Researcher: The target is a MoaF-related domain-containing protein from Algoriphagus: MNDSQTLDENSVTYNYPDLGTVKVDFQDGLLTYEWTEGHFAGLKREGYPYQSKLIGDKIYMFTWLEKPHYSFVTVVLNLTQNTMQSSAILNPQTEEEMSLFHSGNIKSHTLKQ

The starting binder is a nanobody: DVQLVESGGGLVNPGGSLRLSCAASGRTSNIILIGWFRQAPGKEREFVVAIDRRGITDDAVSLEGRFTISRDNAKNTVYLQINSLRPEDTAVYYCASLNPYRDESTGLYGLKLYWGQGTLVTVSS

Backbone model:
Amino acid sequence: MNDSQTLDENSVTYNYPDLGTVKVDFQDGLLTYEWTEGHFAGLKREGYPYQSKLIGDKIYMFTWLEKPHYSFVTVVLNLTQNTMQSSAILNPQTEEEMSLFHSGNIKSHTLKQ
Amino acid sequence: DVQLVESGGGLVNPGGSLRLSCAASGRTSNIILIGWFRQAPGKEREFVVAIDRRGITDDAVSLEGRFTISRDNAKNTVYLQINSLRPEDTAVYYCASLNPYRDESTGLYGLKLYWGQGTLVTVSS
């Protein structure tokens, strides 16, 4: 029924092994993220319109275009296993285009299970 | 791989300014982000400022804009301008680049940091 579901007023924190920990906050149709641990602790980017969807039992997907960096990022959260997967396309349709894939672990979240 | 060499560290008086350089060589064409980090005595290394391929910069929230990064693409060099130096800014300053990394077990690309050797900045107290 409700395949699109807002994540507004929620947060999720997840860790990328060997890179660090990110906290993502969703509010007013926008997401903000900050690196809270690891090499980049203190780096924050904010104000990205996002789309999200419940795609399975306790599995959420959200995606955004990260302007002006021109990155398209998608994250899948598995709240049952406390895992996350991310896919990013950098600089699409240019000679600098590349596709990245990361896996990580959810440390905490406020989402309904 | 990418090799990064920092220079420009030294002893400075409080209130002074210093410009650090980071010369990049090797596979520099696929650097996603390059920036500066620092490690004060007895503390964890912390992020200072970075610049991406399109010239967009990110500063650490806590540093209040006293640190400015710039880039000279012709020389494959990034610079850190440090203004209004304080004794608390005493640290080893490292250049680092964030590059694609291919995981051999999956064939998928992730990200990895490559580090320079560091250059010491000492602000007299």
């Amino acid at each position: 029924m409700n395949d699109s579901q807002t994540l507004d007023e929620n947060s999720v924190t997840y860790n990328y092994p060997d890179l660090g920990t990110v906290k993502v906050d969703f509010q007013d149709g926008l997401l903000t993220y900050e690196w809270t641990e690891g090499h980049f602790a203190g780096l924050k980017r904010e104000g990205y319109p996002y789309q999200s969807k419940l795609i399975g039992d306790k599995i959420y997907m959200f995606t955004w275009l990260e302007k002006p960096h021109y990155s398209f990022v998608t994250v899948v959260l598995n709240l049952t296993q406390n895992t996350m997967q991310s896919s990013a396309i950098l600089n699409p349709q240019t000679e600098e285009e590349m596709s990245l894939f990361h896996s990580g672990n959810i440390k905490s979240h406020t989402l309904k299970q | 791989d990418v090799q990064l060499v920092e220079s420009g560290g030294g002893l400075v008086n409080p209130g002074g300014s210093l410009r650090l350089s980071c010369a990049a060589s090797g596979r520099t064409s696929n650097i996603i982000l390059i920036g500066w980090f620092r490690q004060a005595p007895g503390k964890e290394r912390e992020f200072v400022v970075a610049i991406d391929r399109r010239g967009i910069t990110d500063d650490a929230v806590s540093l209040e804009g006293r640190f400015t990064i710039s880039r000279d693409n012709a020389k494959n060099t990034v610079y850190l301008q440090i203004n209004s130096l304080r004794p608390e800014d005493t640290a080893v300053y490292y250049c680092a680049s964030l590059n694609p990394y291919r995981d051999e077990s999956t064939g998928l690309y992730g990200l990895k940091l490559y580090w320079g050797q560091g250059t010491l900045v000492t602000v007299s107290s």

Numbering runs sequentially along each chain, with no antibody scheme. What does the site look like?

Modeller: It is mostly strand surface, including the target's Leu19, Leu43, Arg45, Leu90 and Met98 to His102. Loops add His39, Phe40 and Glu96, and a helix supplies Pro68 and His69. The binder meets it with all three CDRs and part of its framework. Every structure and outcome here is computed, not measured.

Researcher: Take the starting design as the incumbent. What does Arg54 to Ile do in the binder's CDR2?

Modeller: It is disfavored by the calculation. Arginine packs against the target's Tyr70 and hydrogen-bonds to its Asn91, whereas isoleucine lies against Pro68 and His69. The binder's Asp52 and Ile56 also lose contacts with His69, and its Val61 loses a backbone bond to the target's Gly42. The position probably suits a long, polar side chain.

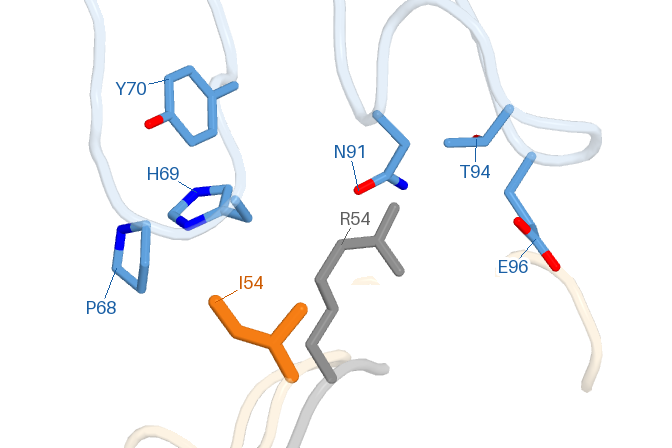
Arg54 to Ile, old side chain gray and new orange, with target residues including Pro68, His69, Tyr70 and Asn91 in blue. Each close-up shows one of several predicted models, with close polar atoms joined by dashes; a bond that most other predictions lack is treated as absent in the text.

Researcher: And Leu98 to Phe, in CDR3?

Modeller: The calculation strongly disfavors it. Leucine rests against the target's Phe40, but with phenylalanine no reliable binding arrangement emerges. Several binder side chains already surround Phe40, so another ring may not fit.

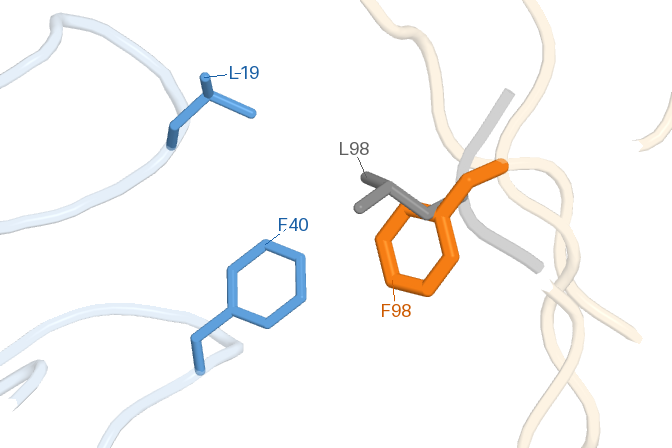
Leu98 to Phe, with the target's Leu19 and Phe40.

Researcher: What about Ile56 to His, Tyr109 to Met, Leu111 to Tyr and Leu113 to Tyr together?

Modeller: That design is heavily disfavored, and the binder cannot be placed with confidence. In the incumbent, Ile56 covers the target's Pro68 and His69, Tyr109 and Leu111 lie along its Leu100 to His102 strand, and Leu113 meets its His39 and Phe40. The new tyrosines may crowd the interface, but no one substitution can be blamed.

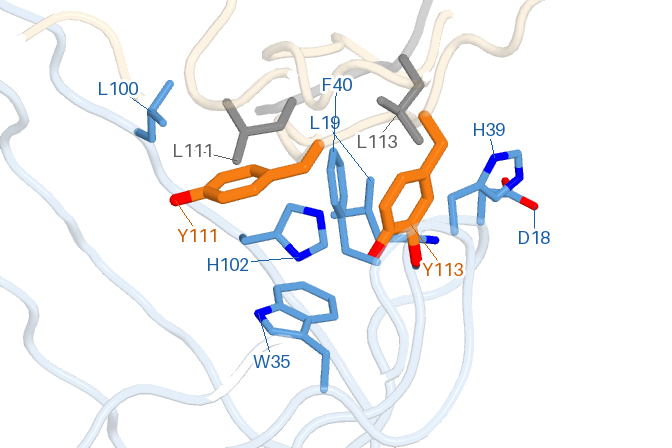
Leu111 to Tyr and Leu113 to Tyr, with target residues including Leu19, His39, Phe40 and His102.

Researcher: How does Asp59 to His in CDR2 fare with Gly110 to Val in CDR3?

Modeller: The pair is favored, and this design becomes the incumbent. Either residue at 59 only grazes the target's Gly42. Valine packs against the target's His102, which glycine hardly reaches, although the binder's Leu111 loses the target's Leu19. The added packing is a plausible cause, but neither substitution is seen alone.

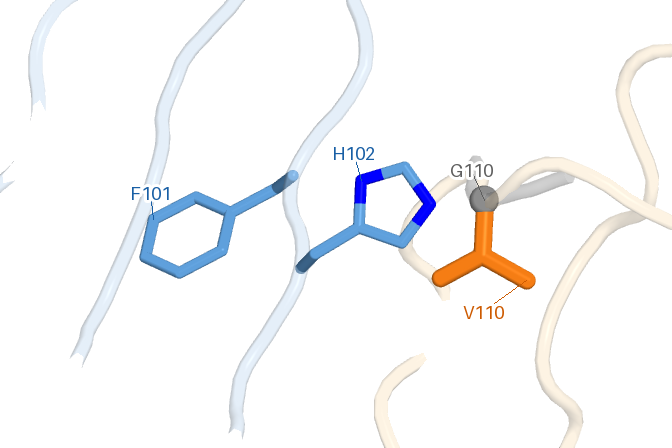
Gly110 to Val, with the target's Phe101 and His102.

Researcher: Then Leu111 to Met, next door?

Modeller: The calculation favors it, so methionine is carried forward. It keeps leucine's packing on the target's Leu100 and His102 and the backbone hydrogen bond to His102, and it restores contact with Leu19. A flexible, unbranched side chain may settle more easily beside the binder's Val110.

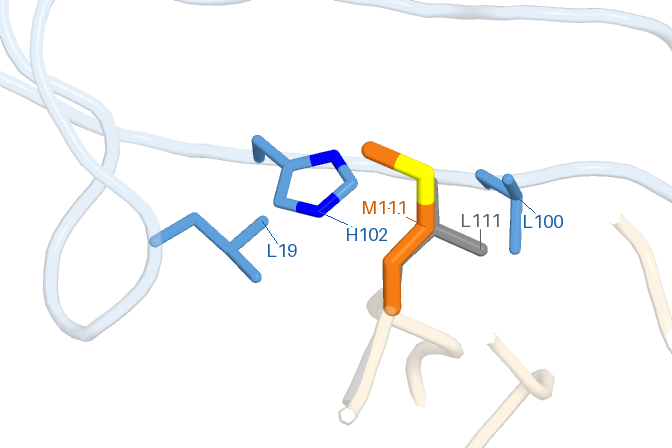
Leu111 to Met, with the target's Leu19, Leu100 and His102.

Researcher: What happens with Asp52 to Gln and Tyr109 to Ser?

Modeller: The calculation is indifferent, and the incumbent stays. Glutamine packs on the target's His69 where aspartate hydrogen-bonds to it, and the binder's Arg54 loses touch with that histidine. Serine keeps tyrosine's backbone-to-backbone bond with the target's Phe101, which may be why the ring seems dispensable.

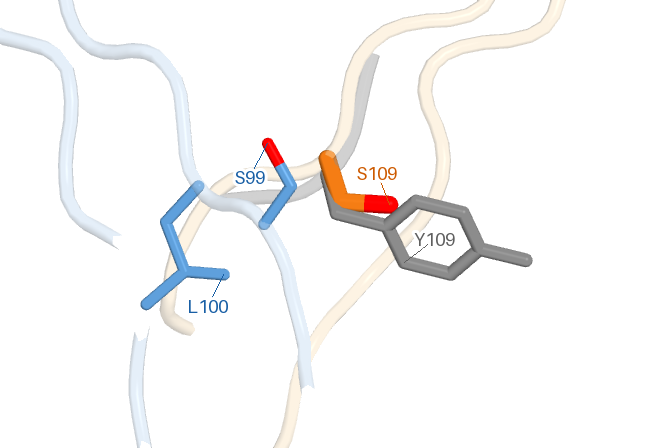
Tyr109 to Ser, with the target's Ser99 and Leu100.

Researcher: Consider Leu33 to Asn, Arg53 to His, Asp58 to Thr and Leu113 to Phe.

Modeller: Together they are strongly disfavored, leaving no dependable model of the complex. In the incumbent, Arg53 forms a salt bridge with the target's Glu96 and Asp58 with its Arg45, while both leucines touch its Phe40. Giving up complementary charges while altering that hydrophobic cluster could explain the result, though the effects cannot be separated.

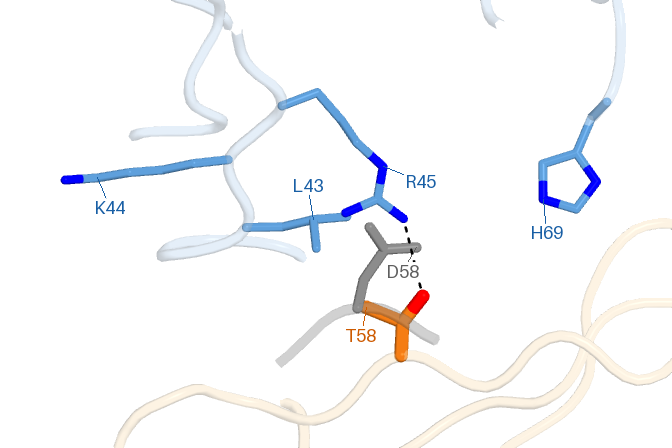
Asp58 to Thr, with the target's Leu43, Lys44, Arg45 and His69.

Researcher: And Ile32 to Val by itself, in CDR1?

Modeller: This one is disfavored. Both side chains pack on the target's Leu90, and the binder's Tyr109 even gains contact with the target's Met98, so the contacts do not explain the loss. Valine, a carbon shorter, may fill the space less well.

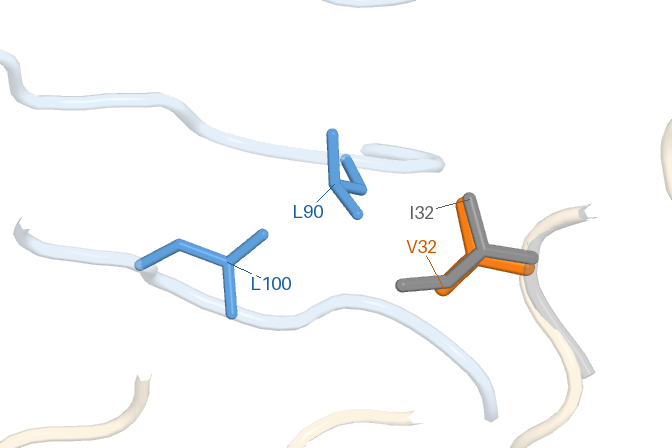
Ile32 to Val, with the target's Leu90 and Leu100.

Researcher: Suppose CDR2 takes Asp52 to Pro, Arg53 to Tyr, Arg54 to Lys and Ile56 to Val.

Modeller: The calculation disfavors that by a wide margin. Proline loses the hydrogen bond to the target's His69, and tyrosine finds no stable partner. Lysine takes over the salt bridge to the target's Glu96 but leaves its His69 and Tyr70, while valine holds only Pro68. The loop appears to let go of His69, and keeping a salt bridge does not compensate.

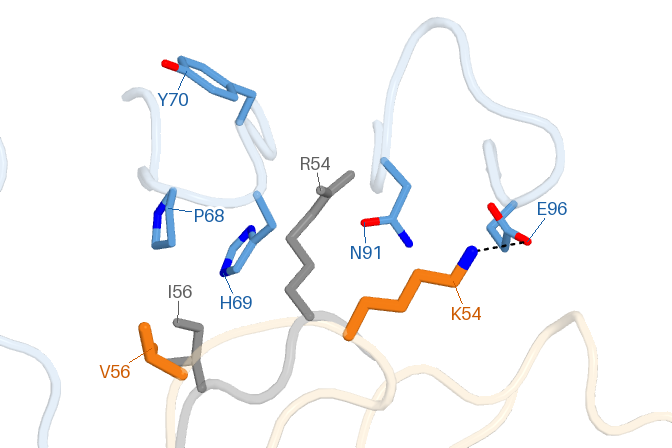
Arg54 to Lys and Ile56 to Val, with target residues including Pro68, His69, Tyr70 and Glu96.

Researcher: What if Ile32 to Val comes with Val110 to Ile?

Modeller: That combination is disfavored. Positions 32 and 110 still pack on the target's Leu90 and His102, respectively. The binder's Tyr109 again gains the target's Met98, while its Met111 loses Leu19. Since Val32 is disfavored alone, it could account for the result, and Ile110 does not rescue it.

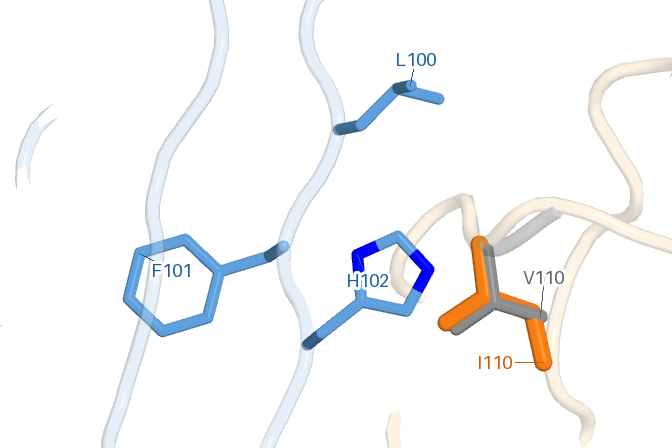
Val110 to Ile, with the target's Leu100, Phe101 and His102.

Researcher: How about Asp52 to Ile with Tyr109 to His?

Modeller: The design is sharply disfavored. Histidine preserves the backbone bond to the target's Phe101, but isoleucine cannot hydrogen-bond to its His69 and only brushes it. The binder's Val61 also loses the target's Gly42 and Lys44, and its Leu98 loses Phe40. A nonpolar residue at 52 is the likelier culprit, though it is not isolated.

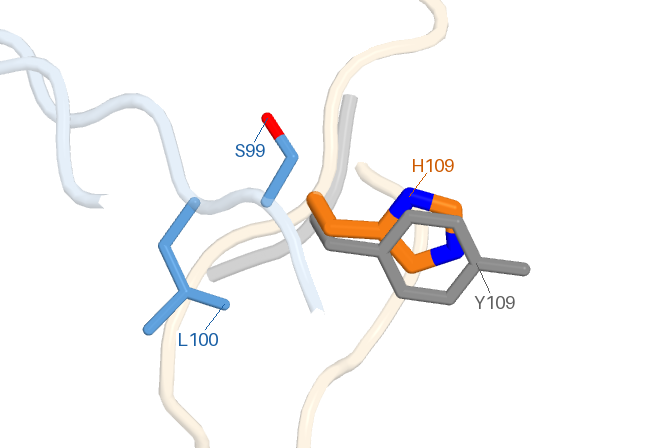
Tyr109 to His, with the target's Ser99 and Leu100.

Researcher: And Leu108 to Ala with Leu113 to Asp, both in CDR3?

Modeller: They are strongly disfavored, and no trustworthy placement remains. Leu108 normally packs on the target's Phe101, and Leu113 on its His39 and Phe40. Alanine offers less surface, and aspartate would put a charge against an aromatic patch, so either could contribute.

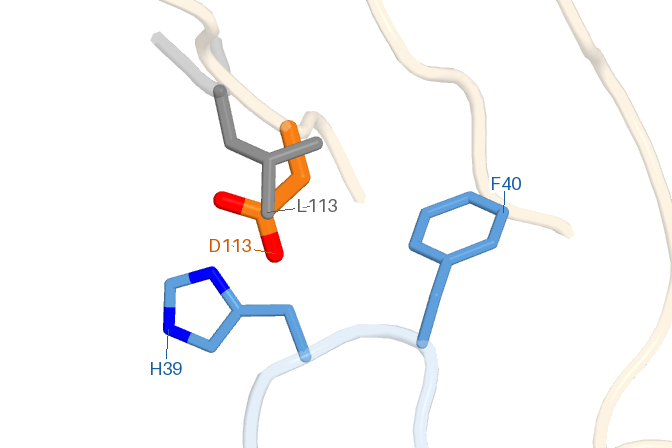
Leu113 to Asp, with the target's His39 and Phe40.

Researcher: What does Leu108 to His do alone?

Modeller: It is neither favored nor disfavored, so leucine stays. Histidine packs against the target's Phe101 as leucine does, suggesting that a polar ring can serve here as well as an aliphatic chain.

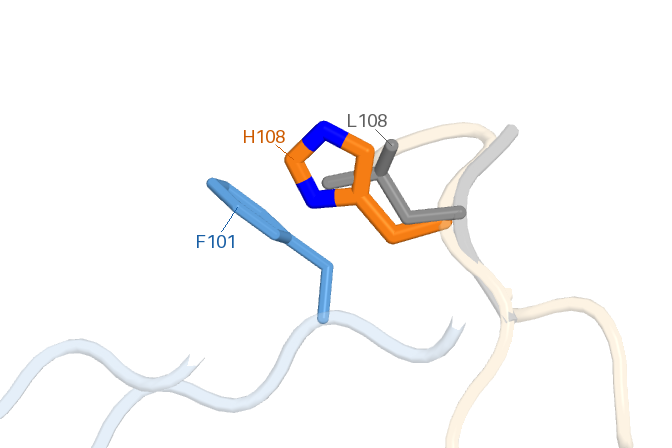
Leu108 to His, with the target's Phe101.

Researcher: What of Ile31 to Thr, Ile56 to Val, Pro100 to Ala and Met111 to Gly, spread over all three CDRs?

Modeller: The calculation favors the set, making it the new incumbent. Thr31 now grazes the target's Met98, Val56 keeps its Pro68 and His69, and Ala100 largely gives up proline's packing on Met98. Gly111 sheds all side-chain packing but retains the backbone bond to the target's His102.

Elsewhere, the binder's Ile32 and Tyr109 gain the target's Leu100, and its Asp58 gains a hydrogen bond to His69, while its Leu98 leaves Phe40. Smaller residues may let the loops reseat, so methionine's packing is not essential here. No single substitution can take the credit.

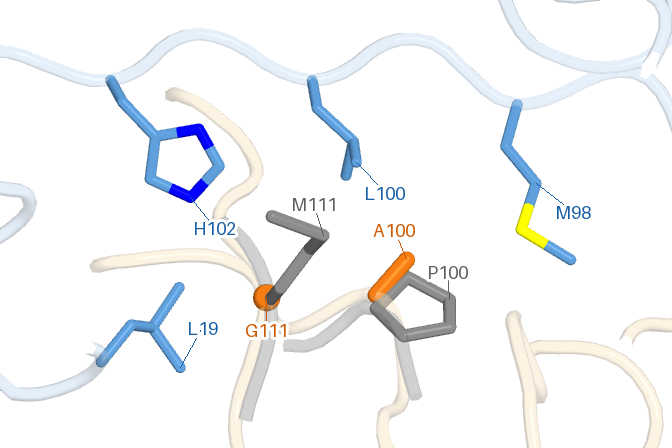
Met111 to Gly and Pro100 to Ala, with the target's Leu19, Met98, Leu100 and His102.

Researcher: Then Thr31 to Ser?

Modeller: The calculation has no real preference, and threonine remains. Both residues only skim the target's Met98, so the missing methyl group probably has little to do at the interface.

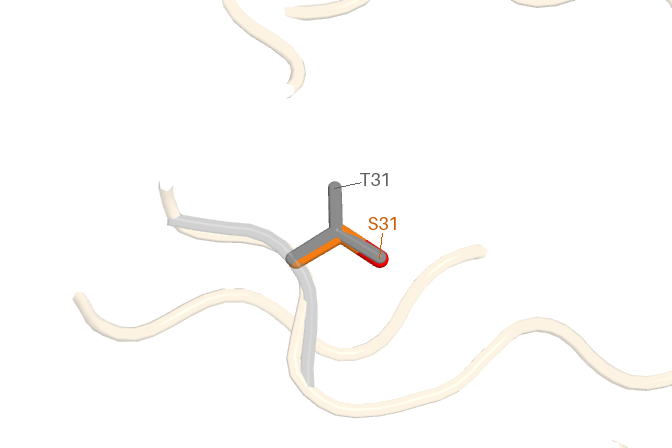
Thr31 to Ser, with no target residue close enough to be drawn.

Researcher: How do Asp52 to Lys and Leu113 to Val fare?

Modeller: They are heavily disfavored. Lysine packs on the target's His69, as aspartate now does, but brings a positive charge near its Arg45. Valine keeps the target's His39 and Phe40 yet loses Leu19. The binder's Arg54 loses the target's Pro68 and His69, and its Phe47 loses Phe40, despite new contacts from its Leu98 and Trp115. Repulsion and shorter reach may both matter.

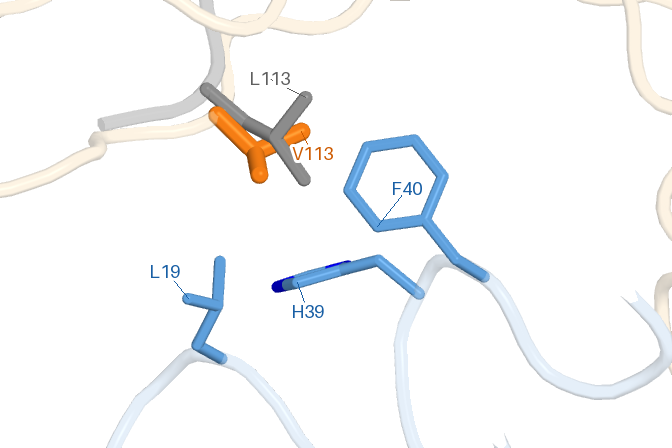
Leu113 to Val, with the target's Leu19, His39 and Phe40.

Researcher: And Tyr109 to Asn with Val110 to Ile?

Modeller: The result is essentially unchanged, so the incumbent stands. Asparagine keeps the packing on the target's Leu100 and the backbone bond to its Phe101, adding a hydrogen bond to its Ser99 backbone. Isoleucine packs on His102 as valine does. An extra hydrogen bond need not improve predicted binding.

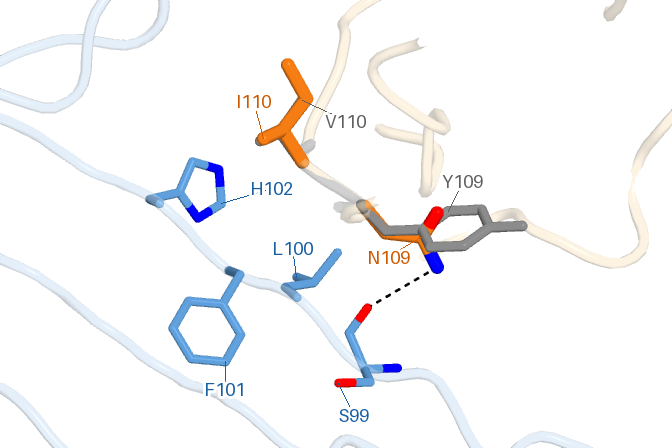
Tyr109 to Asn and Val110 to Ile, with the target's Ser99, Leu100, Phe101 and His102.

Researcher: Which design is best overall?

Modeller: The incumbent, carrying Thr31, Val56, His59, Ala100, Val110 and Gly111. The calculation favors it far above the start and models its interface confidently. Its sequence is: DVQLVESGGGLVNPGGSLRLSCAASGRTSNTILIGWFRQAPGKEREFVVAIDRRGVTDHAVSLEGRFTISRDNAKNTVYLQINSLRPEDTAVYYCASLNAYRDESTGLYVGKLYWGQGTLVTVSS

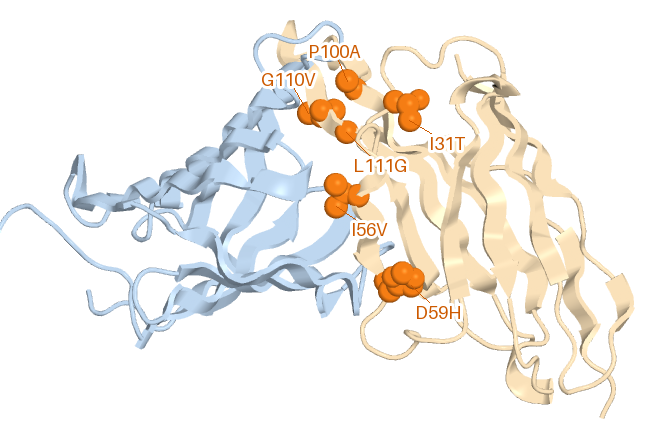
The final complex, target pale blue and binder pale orange, with side chains that differ from the start as orange spheres.

Researcher: So what does this target want from a binder?

Modeller: The predictions favor hydrophobic cover for the target's His39 and Phe40, supplied by the binder's Leu33, Phe37, Phe47, Leu113 and Trp115. Every design replacing Leu113 falls heavily, though always with other substitutions, and phenylalanine at binder position 98 is best avoided. Against the target's Leu90, isoleucine at 32 is preferred to valine.

In CDR2, they favor keeping Arg53 opposite the target's Glu96, Asp58 opposite its Arg45, and Arg54 reaching across its Pro68 to Tyr70. Position 52 seems to suit aspartate or glutamine, while proline, isoleucine and lysine appear only in strongly disfavored designs.

Along the target's Phe101 and His102, they favor backbone hydrogen bonds from binder positions 109 and 111, flanking valine or isoleucine at 110, with leucine or histidine at 108. With those bonds intact, 109 tolerates serine or asparagine, and 111 can be glycine in the right company, so added bulk is no dependable route to stronger predicted binding.